The starting design is a 67-residue minibinder that lays its first strand alongside a strand of its target, a flowering-plant profilin.

Target sequence: MSWQTYVDEHLMCDIDGLGLHLAAASIIGLDGSFKPDEITGIITDFAEPGHLAPTGLHLGGVKYMVIQGEPGAVIRGKKGSGGITIKKTGQALVFGIYEEPVTPGQCNMVVERLGDFLIDQGL

Starting design: NVIRSSWEFIAERDRSGRLYSFDIQLLILPDGRVRARLFASPEAARSRIARRIPRRLRSRGAEVILE

The predicted pose of the binder on its target:
């Protein structure tokens, strides 16, 4: 299964048959030297939890308030009625962005489910 | 003349629920410049989203090539 298939079919899927979808999703490889400052900040926060909290999580021109995540494993952010979940695997960062009526829990479930599967596959 | 490459995989839905997919190949050249090759589905290539992605890549310091 290709990486784009994970994004298109497993992150942007119909959530539990409810007719709901994430607003956006992406997978970025951790390998490689060229990373935008936004991505470097996220990687640093995974290594040093709390790094992003003072300044916020900035991604794609949007600022999210950092909320409780799982240190070293999951970063979560909130903006209005929407938000973001970022899951770190061995080889990648998995991103899911939601807007109402999708809930934070639904976004977490979709993103973290794929992330856990990738980790179990050695990815 | 490419020293290194990496890939990003992105999808977004517009307000009508239409899915747009983008593959981005980042090429690092010997002189330190970064060239971004953007691959988009046919629907994505014609969308307003397709214009936003190149702008974001250029702001990151990349020269953007639309494939």
């Amino acid at each position: 299964m290709s990486w784009q298939t994970y994004v298109d079919e497993h992150l942007m899927c119909d959530i539990d048959g409810l007719g709901l979808h994430l607003a956006a999703a992406s997978i970025i490889g951790l390998d490689g030297s060229f990373k935008p400052d936004e991505i470097t900040g996220i990687i640093t926060d995974f290594a040093e939890p709390g790094h992003l909290a003072p300044t916020g999580l900035h991604l794609g021109g949007v600022k999210y308030m950092v909320i409780q995540g799982e240190p070293g494993a999951v970063i979560r952010g909130k903006k209005g009625s929407g938000g973001i979940t970022i899951k770190k695997t061995g080889q990648a960062l998995v991103f899911g962005i939601y807007e109402e009526p999708v809930t934070p829990g639904q976004c977490n479930m979709v993103v973290e489910r794929l992330g856990d599967f990738l980790i179990d596959q050695g990815l | 003349n490419v020293i290194r490459s990496s890939w990003e995989f992105i999808a977004e839905r517009d307000r009508s629920g239409r899915l747009y997919s983008f593959d981005i190949q980042l090429l690092i050249l010997p002189d330190g410049r970064v060239r971004a090759r953007l691959f988009a589905s046919p629907e994505a290539a014609r969308s307003r989203i397709a214009r936003r992605i190149p702008r974001r890549l250029r702001s990151r310091g990349a020269e953007v090539i639309l494939e």

Binder residues Phe9, Ala11 and Arg13 form backbone hydrogen bonds with target Ile27, Ala25 and Ala23, respectively. On the binder's second strand, Leu19, Ser21 and Asp23 face the target's helical Gln4 and Asp8 and loop residue Met12. Binder Leu26, Ile28 and Val34 gather around Phe34 in another target loop, while binder Arg60 rests against target Pro36.

All structures and outcomes here are computed predictions, with no binding measurements behind them. Each variant makes one or two swaps in the reference, the best binder design up to that point.

Is p.Asp23Arg with p.Ile28Gln an upgrade?

Prediction: Yes, an upgrade, and both swaps enter the reference. Binder Arg23 only grazes target Gln4, where aspartate sat closer, and Gln28 retains isoleucine's contact with target Phe34. Elsewhere, binder Arg4 now meets target Phe34, binder Ser6 hydrogen-bonds to that residue's backbone, and binder Leu26 reaches target Pro36. A closer fit to this loop may explain the gain, though neither swap can be credited alone.

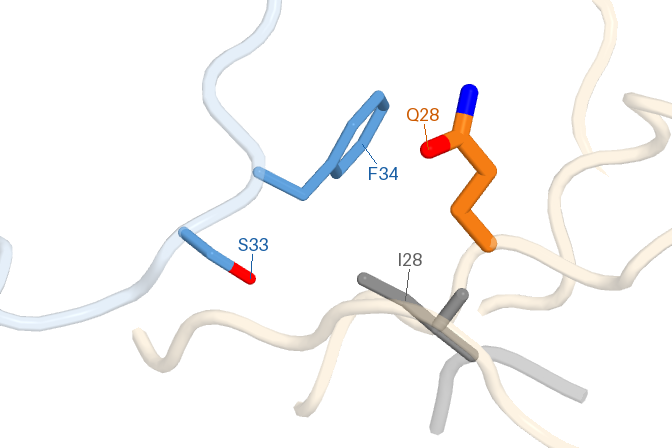
Binder swap p.Ile28Gln beside target Ser33 and Phe34, with the old side chain gray, the new one orange and target residues blue. Only one of the repeated predictions is pictured each time, with dashes for its possible hydrogen bonds; a bond that most other predictions lack is treated as absent in the text.

Does p.Arg13His improve complementarity with the target?

Prediction: No, binding worsens sharply. On the binder's first strand, Arg13 lies against target Met12 and His21 and hydrogen-bonds to the Met12 backbone. With histidine, no reliable bound arrangement emerges. Its shorter, mostly neutral side chain probably cannot reproduce arginine's reach.

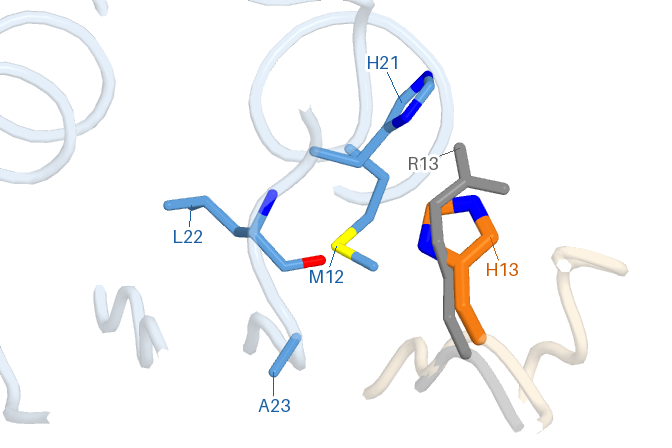
Binder swap p.Arg13His near target Met12, His21 and Ala23.

Is the variant with p.Glu12Lys and p.Ser21Tyr worse at binding than the reference?

Prediction: Yes, much worse. Binder Glu12 normally touches target Ala24, while Ser21 fits against target Gln4 and hydrogen-bonds to target Asp8. The variant's placement is uncertain. Tyrosine may be too bulky beside the target helix, but this pair does not separate that effect from the charge reversal.

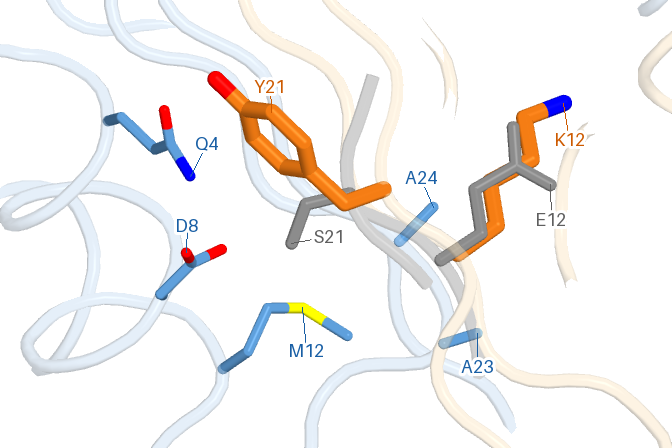
Binder swaps p.Glu12Lys and p.Ser21Tyr with target Gln4, Asp8 and Ala24.

Is p.Phe9Pro an upgrade?

Prediction: No, a severe downgrade, with no dependable docking. Binder Phe9 nestles against target Trp3 and Gln4 and pairs its backbone with target Ile27. Proline lacks both the aromatic ring and a backbone amide hydrogen, so it likely undermines packing and strand pairing together.

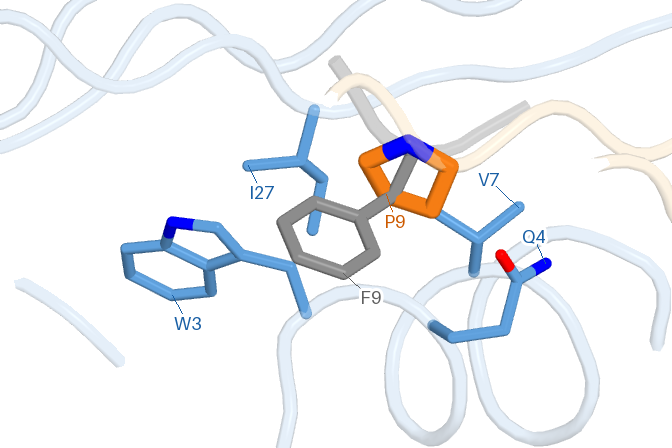
Binder swap p.Phe9Pro near target Trp3, Gln4 and Ile27.

Does p.Arg4Met with p.Arg13Gln improve the fit at the interface?

Prediction: No, binding becomes far weaker. These arginines hold opposite ends of the binder's first strand, Arg4 at target Ser33 and Phe34, and Arg13 at target Met12 and His21. With two shorter, neutral side chains, the binder has no clear placement. The earlier histidine result makes the loss of Arg13 a plausible cause.

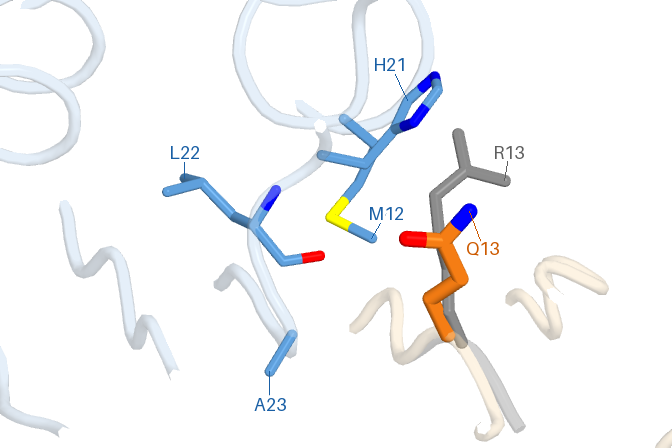
Binder swap p.Arg13Gln beside target Met12, His21 and Ala23.

Is the variant with p.Ile10Asp and p.Glu12Leu a poorer binder than the reference?

Prediction: Yes, far poorer, and no convincing complex forms. Binder Ile10 lies on target Ser26 and hydrogen-bonds through its backbone to target Gln4, while Glu12 meets target Ala24. Branched isoleucine favors a strand and aspartate does so poorly, which could loosen the pairing, although leucine may also contribute.

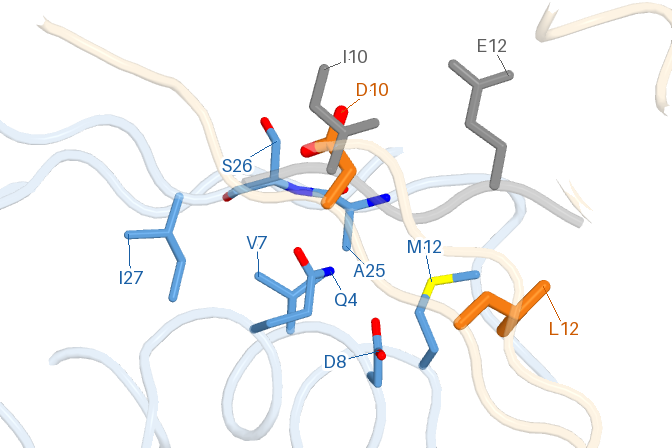
Binder swaps p.Ile10Asp and p.Glu12Leu, overlaid on the reference pose, with target Gln4, Met12 and Ser26.

Is p.Arg13Ala with p.Ser21Phe an upgrade?

Prediction: No, a major downgrade that leaves the binding position unresolved. Alanine cannot supply the side-chain hydrogen bond from binder Arg13 to target Met12. Phenylalanine puts a large ring where binder Ser21 offers a hydroxyl to target Asp8. Either change could account for the decline.

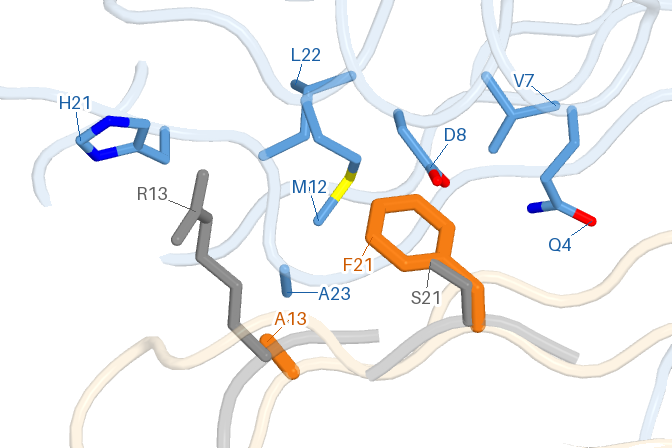
Binder swaps p.Arg13Ala and p.Ser21Phe, overlaid on the reference pose, with target Gln4, Asp8, Met12 and His21.

Does p.Arg4Gly improve complementarity at the interface?

Prediction: Yes, binding improves greatly, and Gly4 joins the reference. Binder Arg4 presses against target Ser33 and Phe34, whereas glycine hardly meets them. Removing the side chain may relieve crowding, or glycine's flexibility may let the neighboring backbone settle against the target loop. A contact is not necessarily a favorable one.

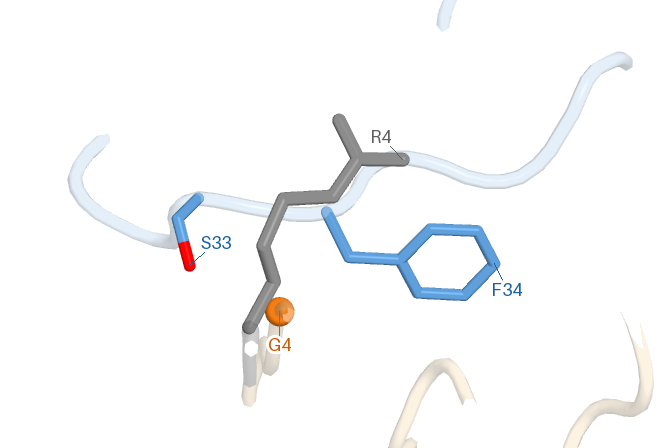
Binder swap p.Arg4Gly next to target Ser33 and Phe34.

Is the p.Gly4Ala variant worse at binding than the reference?

Prediction: Yes, it is worse, so glycine stays. Alanine restores contact with target Ser33 and Phe34. Both alanine and arginine touch this loop and both trail glycine, suggesting that binder position 4 benefits from empty space or backbone freedom.

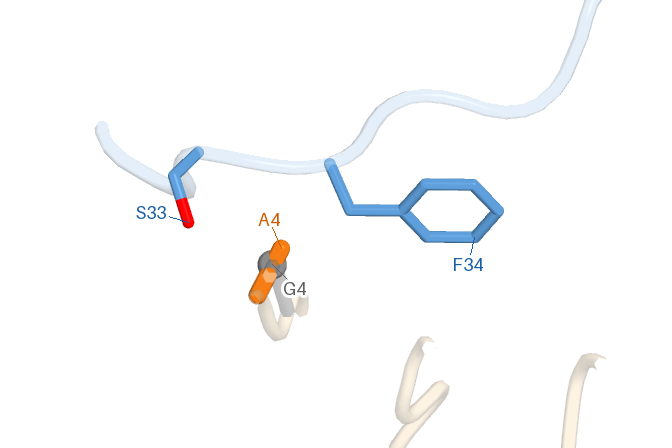
Binder swap p.Gly4Ala next to target Ser33 and Phe34.

Is p.Glu12Ile with p.Gln28Trp an upgrade?

Prediction: No, a large downgrade. Binder Ile12 only skims target Ala24 and its surroundings, while Trp28 keeps the contact with target Phe34 and adds target Ser33. Meanwhile, binder Ser5 loses its backbone hydrogen bond with target Phe34, binder Leu26 leaves target Pro36, and binder Arg13 stops packing against target Met12. The bulky indole may push the loop out of place, though its effect is not isolated.

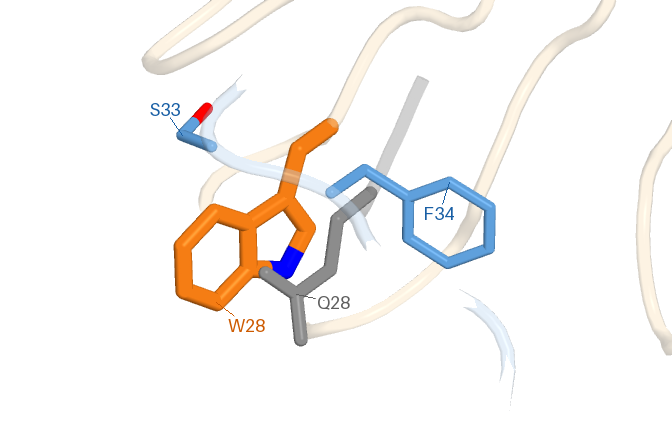
Binder swap p.Gln28Trp beside target Ser33 and Phe34.

Does p.Ala11Leu give a better fit to the target?

Prediction: No, binding deteriorates badly. Binder Ala11 sits within the paired strand, its backbone bonded to target Ala25 and its methyl group against target Met12. Leucine yields no trustworthy complex. Although a hydrophobic group suits methionine, there is probably room here for only a small one.

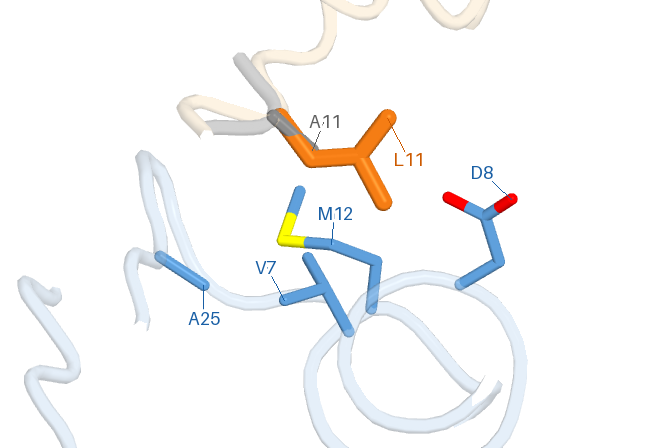
Binder swap p.Ala11Leu among target Val7, Asp8, Met12 and Ala25.

Is p.Arg13His, now made alongside binder Gly4, worse at binding than the reference?

Prediction: Yes, again far worse. Binder Arg13 still engages target Met12 and His21 in the reference, and histidine again leaves the docking uncertain. The gain at the strand's other end apparently cannot compensate.

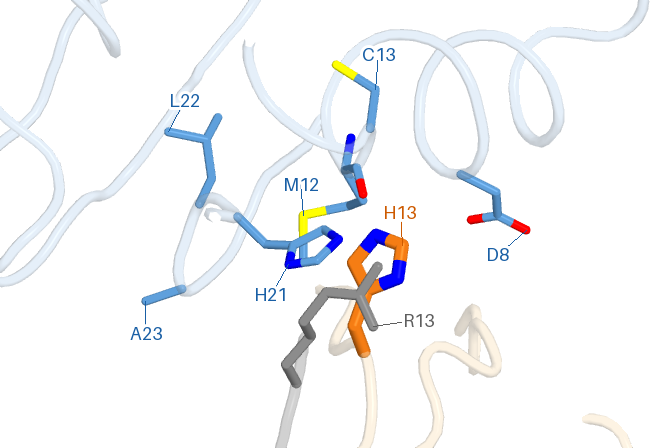
Binder swap p.Arg13His, overlaid on the reference pose, near target Met12, Cys13 and His21.

Is p.Glu12Lys alone an upgrade?

Prediction: No, more of a sidegrade, so the reference keeps glutamate. Lysine trades packing against target Ala24 for glancing contact with target Met12, Ala23 and Ala24, while binder Glu8 picks up target Ser26. Charge seems to matter little here, which points to tyrosine as the main problem in the earlier pairing with p.Ser21Tyr.

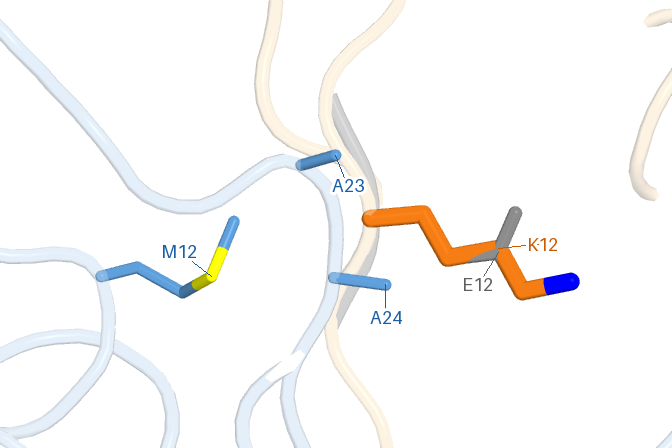
Binder swap p.Glu12Lys near target Met12, Ala23 and Ala24.

Does p.Ser5Ala with p.Glu12Asp improve complementarity?

Prediction: No, binding falls steeply, and the binder finds no definite seat. Binder Ser5 forms backbone hydrogen bonds with target Ser33 and Phe34, and Glu12 rests on target Ala24. Alanine could in principle keep those bonds, so the contacts give no clear explanation. The missing hydroxyl or aspartate's weak strand preference might be responsible.

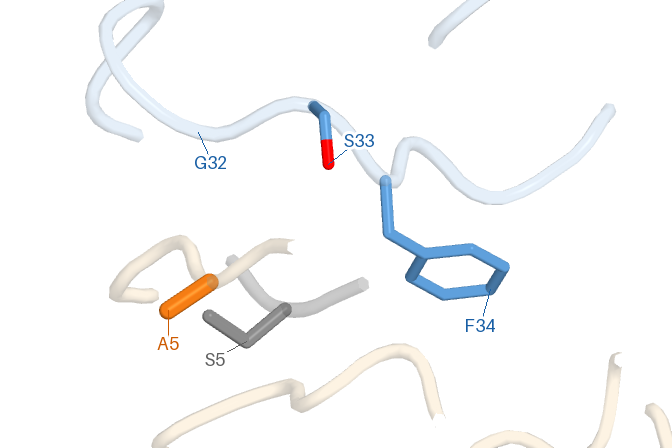
Binder swap p.Ser5Ala beside target Gly32, Ser33 and Phe34.

Is the p.Arg13Lys variant a weaker binder than the reference?

Prediction: Yes, it is weaker, though the loss is milder than with histidine. Lysine preserves the packing against target Met12 and His21 and the backbone pairing with target Ala23, but drops the hydrogen bond to the Met12 backbone. A long, positive side chain seems to do part of the job, with arginine's guanidinium group supplying the rest.

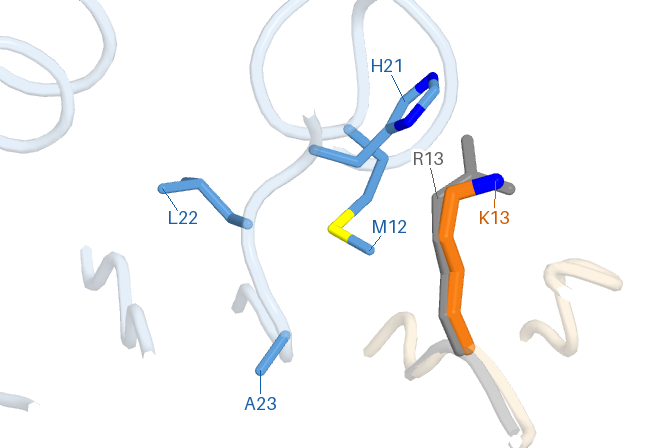
Binder swap p.Arg13Lys near target Met12, His21 and Ala23.

Is p.Trp7Asn with p.Arg23Ser an upgrade?

Prediction: No, a sidegrade, and neither swap is kept. Binder Trp7 has a backbone hydrogen bond with target Gly29, whereas Asn7 merely brushes target Ile27 through Gly29. Binder position 23 has little contact with target Gln4 either way. Neither large side chain appears essential, unless the swaps offset each other.

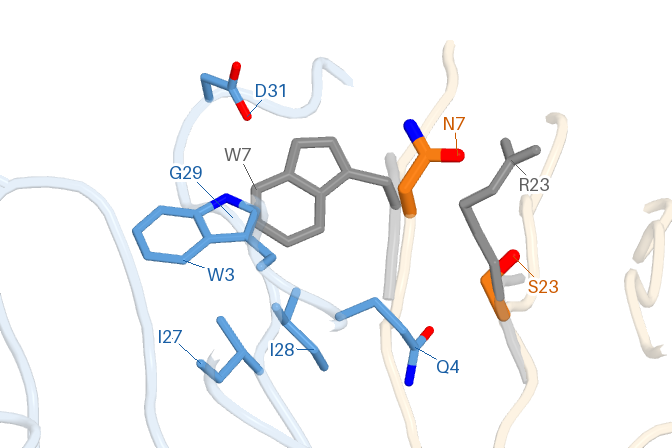
Binder swaps p.Trp7Asn and p.Arg23Ser with target Gln4, Ile27, Ile28 and Gly29.

Does p.Arg13Met with p.Leu19Met improve the match to the target surface?

Prediction: No, binding is much worse, with no credible bound structure. Binder Leu19 lies against target Asp8 and Met12, the latter shared with binder Arg13. Methionine is long but lacks arginine's charge and side-chain hydrogen-bond donors. That fits the other losses at binder position 13, though the Leu19 swap may add to the cost.

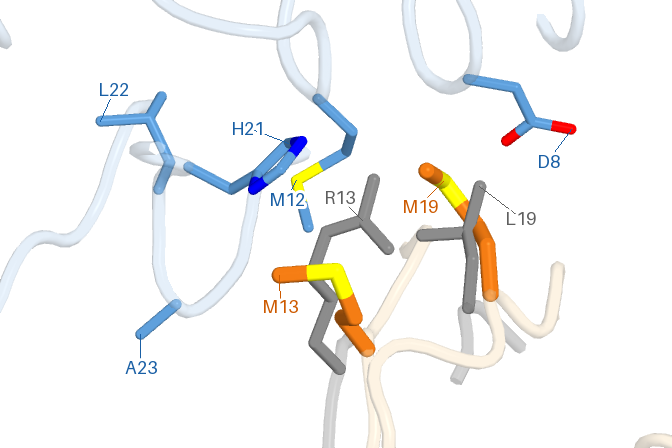
Binder swaps p.Arg13Met and p.Leu19Met, overlaid on the reference pose, with target Asp8, Met12 and His21.

Is the p.Ser21Leu variant worse at binding than the reference?

Prediction: Yes, by a wide margin. Leucine touches target Asp8 but cannot hydrogen-bond to it as serine does. Contact with target Gln4 disappears, as does the hydrogen bond from the binder's Ile10 backbone to that residue. Together with the tyrosine and phenylalanine variants, this suggests a tight, polar spot against the target helix.

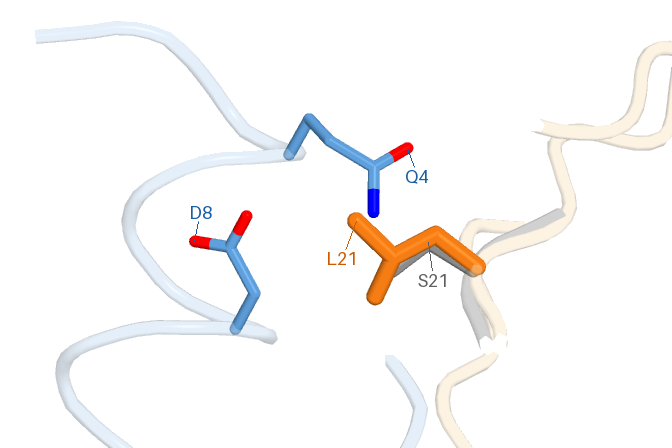
Binder swap p.Ser21Leu beside target Gln4 and Asp8.

Is p.Leu26His with p.Pro54Val an upgrade?

Prediction: Yes, a large upgrade, and both swaps are kept. Binder His26 contacts target Phe34 and Pro36, as leucine does, while position 54, in the binder's second helix, has no lasting target contact before or after. The new interactions come from farther along that helix: binder Arg56 forms a salt bridge with target Glu38 and touches target Gly61, and binder Arg60 forms one with target Asp37. Replacing proline may reshape the helix and bring these arginines into range, but histidine's share cannot be separated.

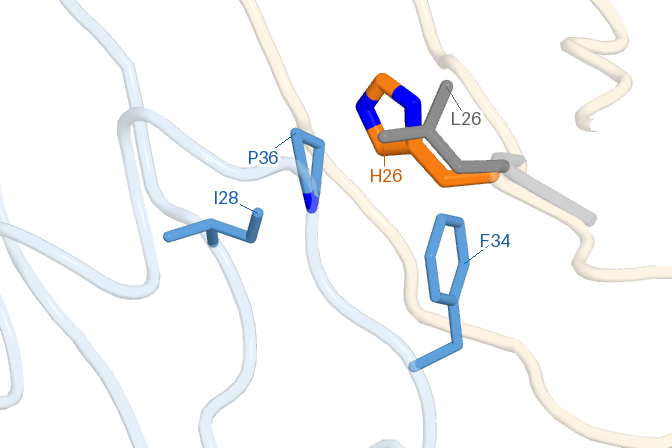
Binder swap p.Leu26His among target Ile28, Phe34 and Pro36.

This variant is the best overall, carrying p.Arg4Gly, p.Asp23Arg, p.Leu26His, p.Ile28Gln and p.Pro54Val. It is predicted to bind far better than the start, and its interface is modelled with confidence.

Final design: NVIGSSWEFIAERDRSGRLYSFRIQHLQLPDGRVRARLFASPEAARSRIARRIVRRLRSRGAEVILE

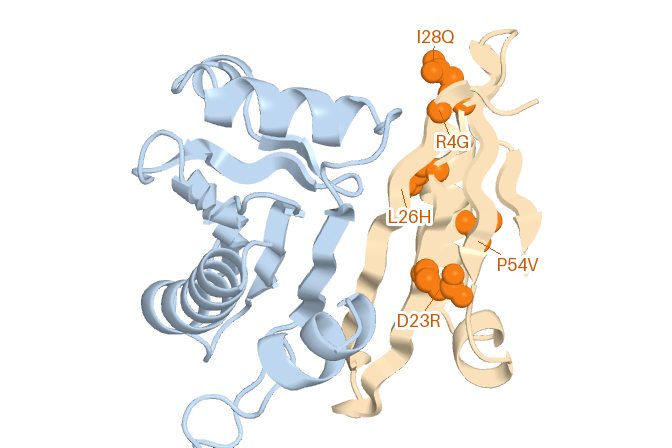
The whole final complex, with the target pale blue, the binder pale orange and side chains that differ from the start as orange spheres.

Against this target, the predictions favor a binder strand whose backbone pairs with the target at binder positions 5, 7, 9, 11 and 13. Along it they prefer glycine at 4, a small alanine at 11, and arginine at 13 to reach the target's Met12 backbone. Aromatic Phe9 and branched Ile10 are worth preserving on the binder, as is the small hydroxyl side chain of Ser21 facing target Asp8. Binder positions 7 and 23 look more tolerant, and 12 accepts lysine as well as glutamate.

At the target's Phe34 loop, the favored design uses moderately sized His26, Gln28 and Val34, with helical Arg56 and Arg60 matching the target's acidic Glu38 and Asp37. The predictions argue against proline in the pairing strand, bulk at binder positions 11 and 21, and replacing Arg13. On the less certain evidence of paired swaps, they also discourage tryptophan at binder position 28 and aspartate at 10 or 12.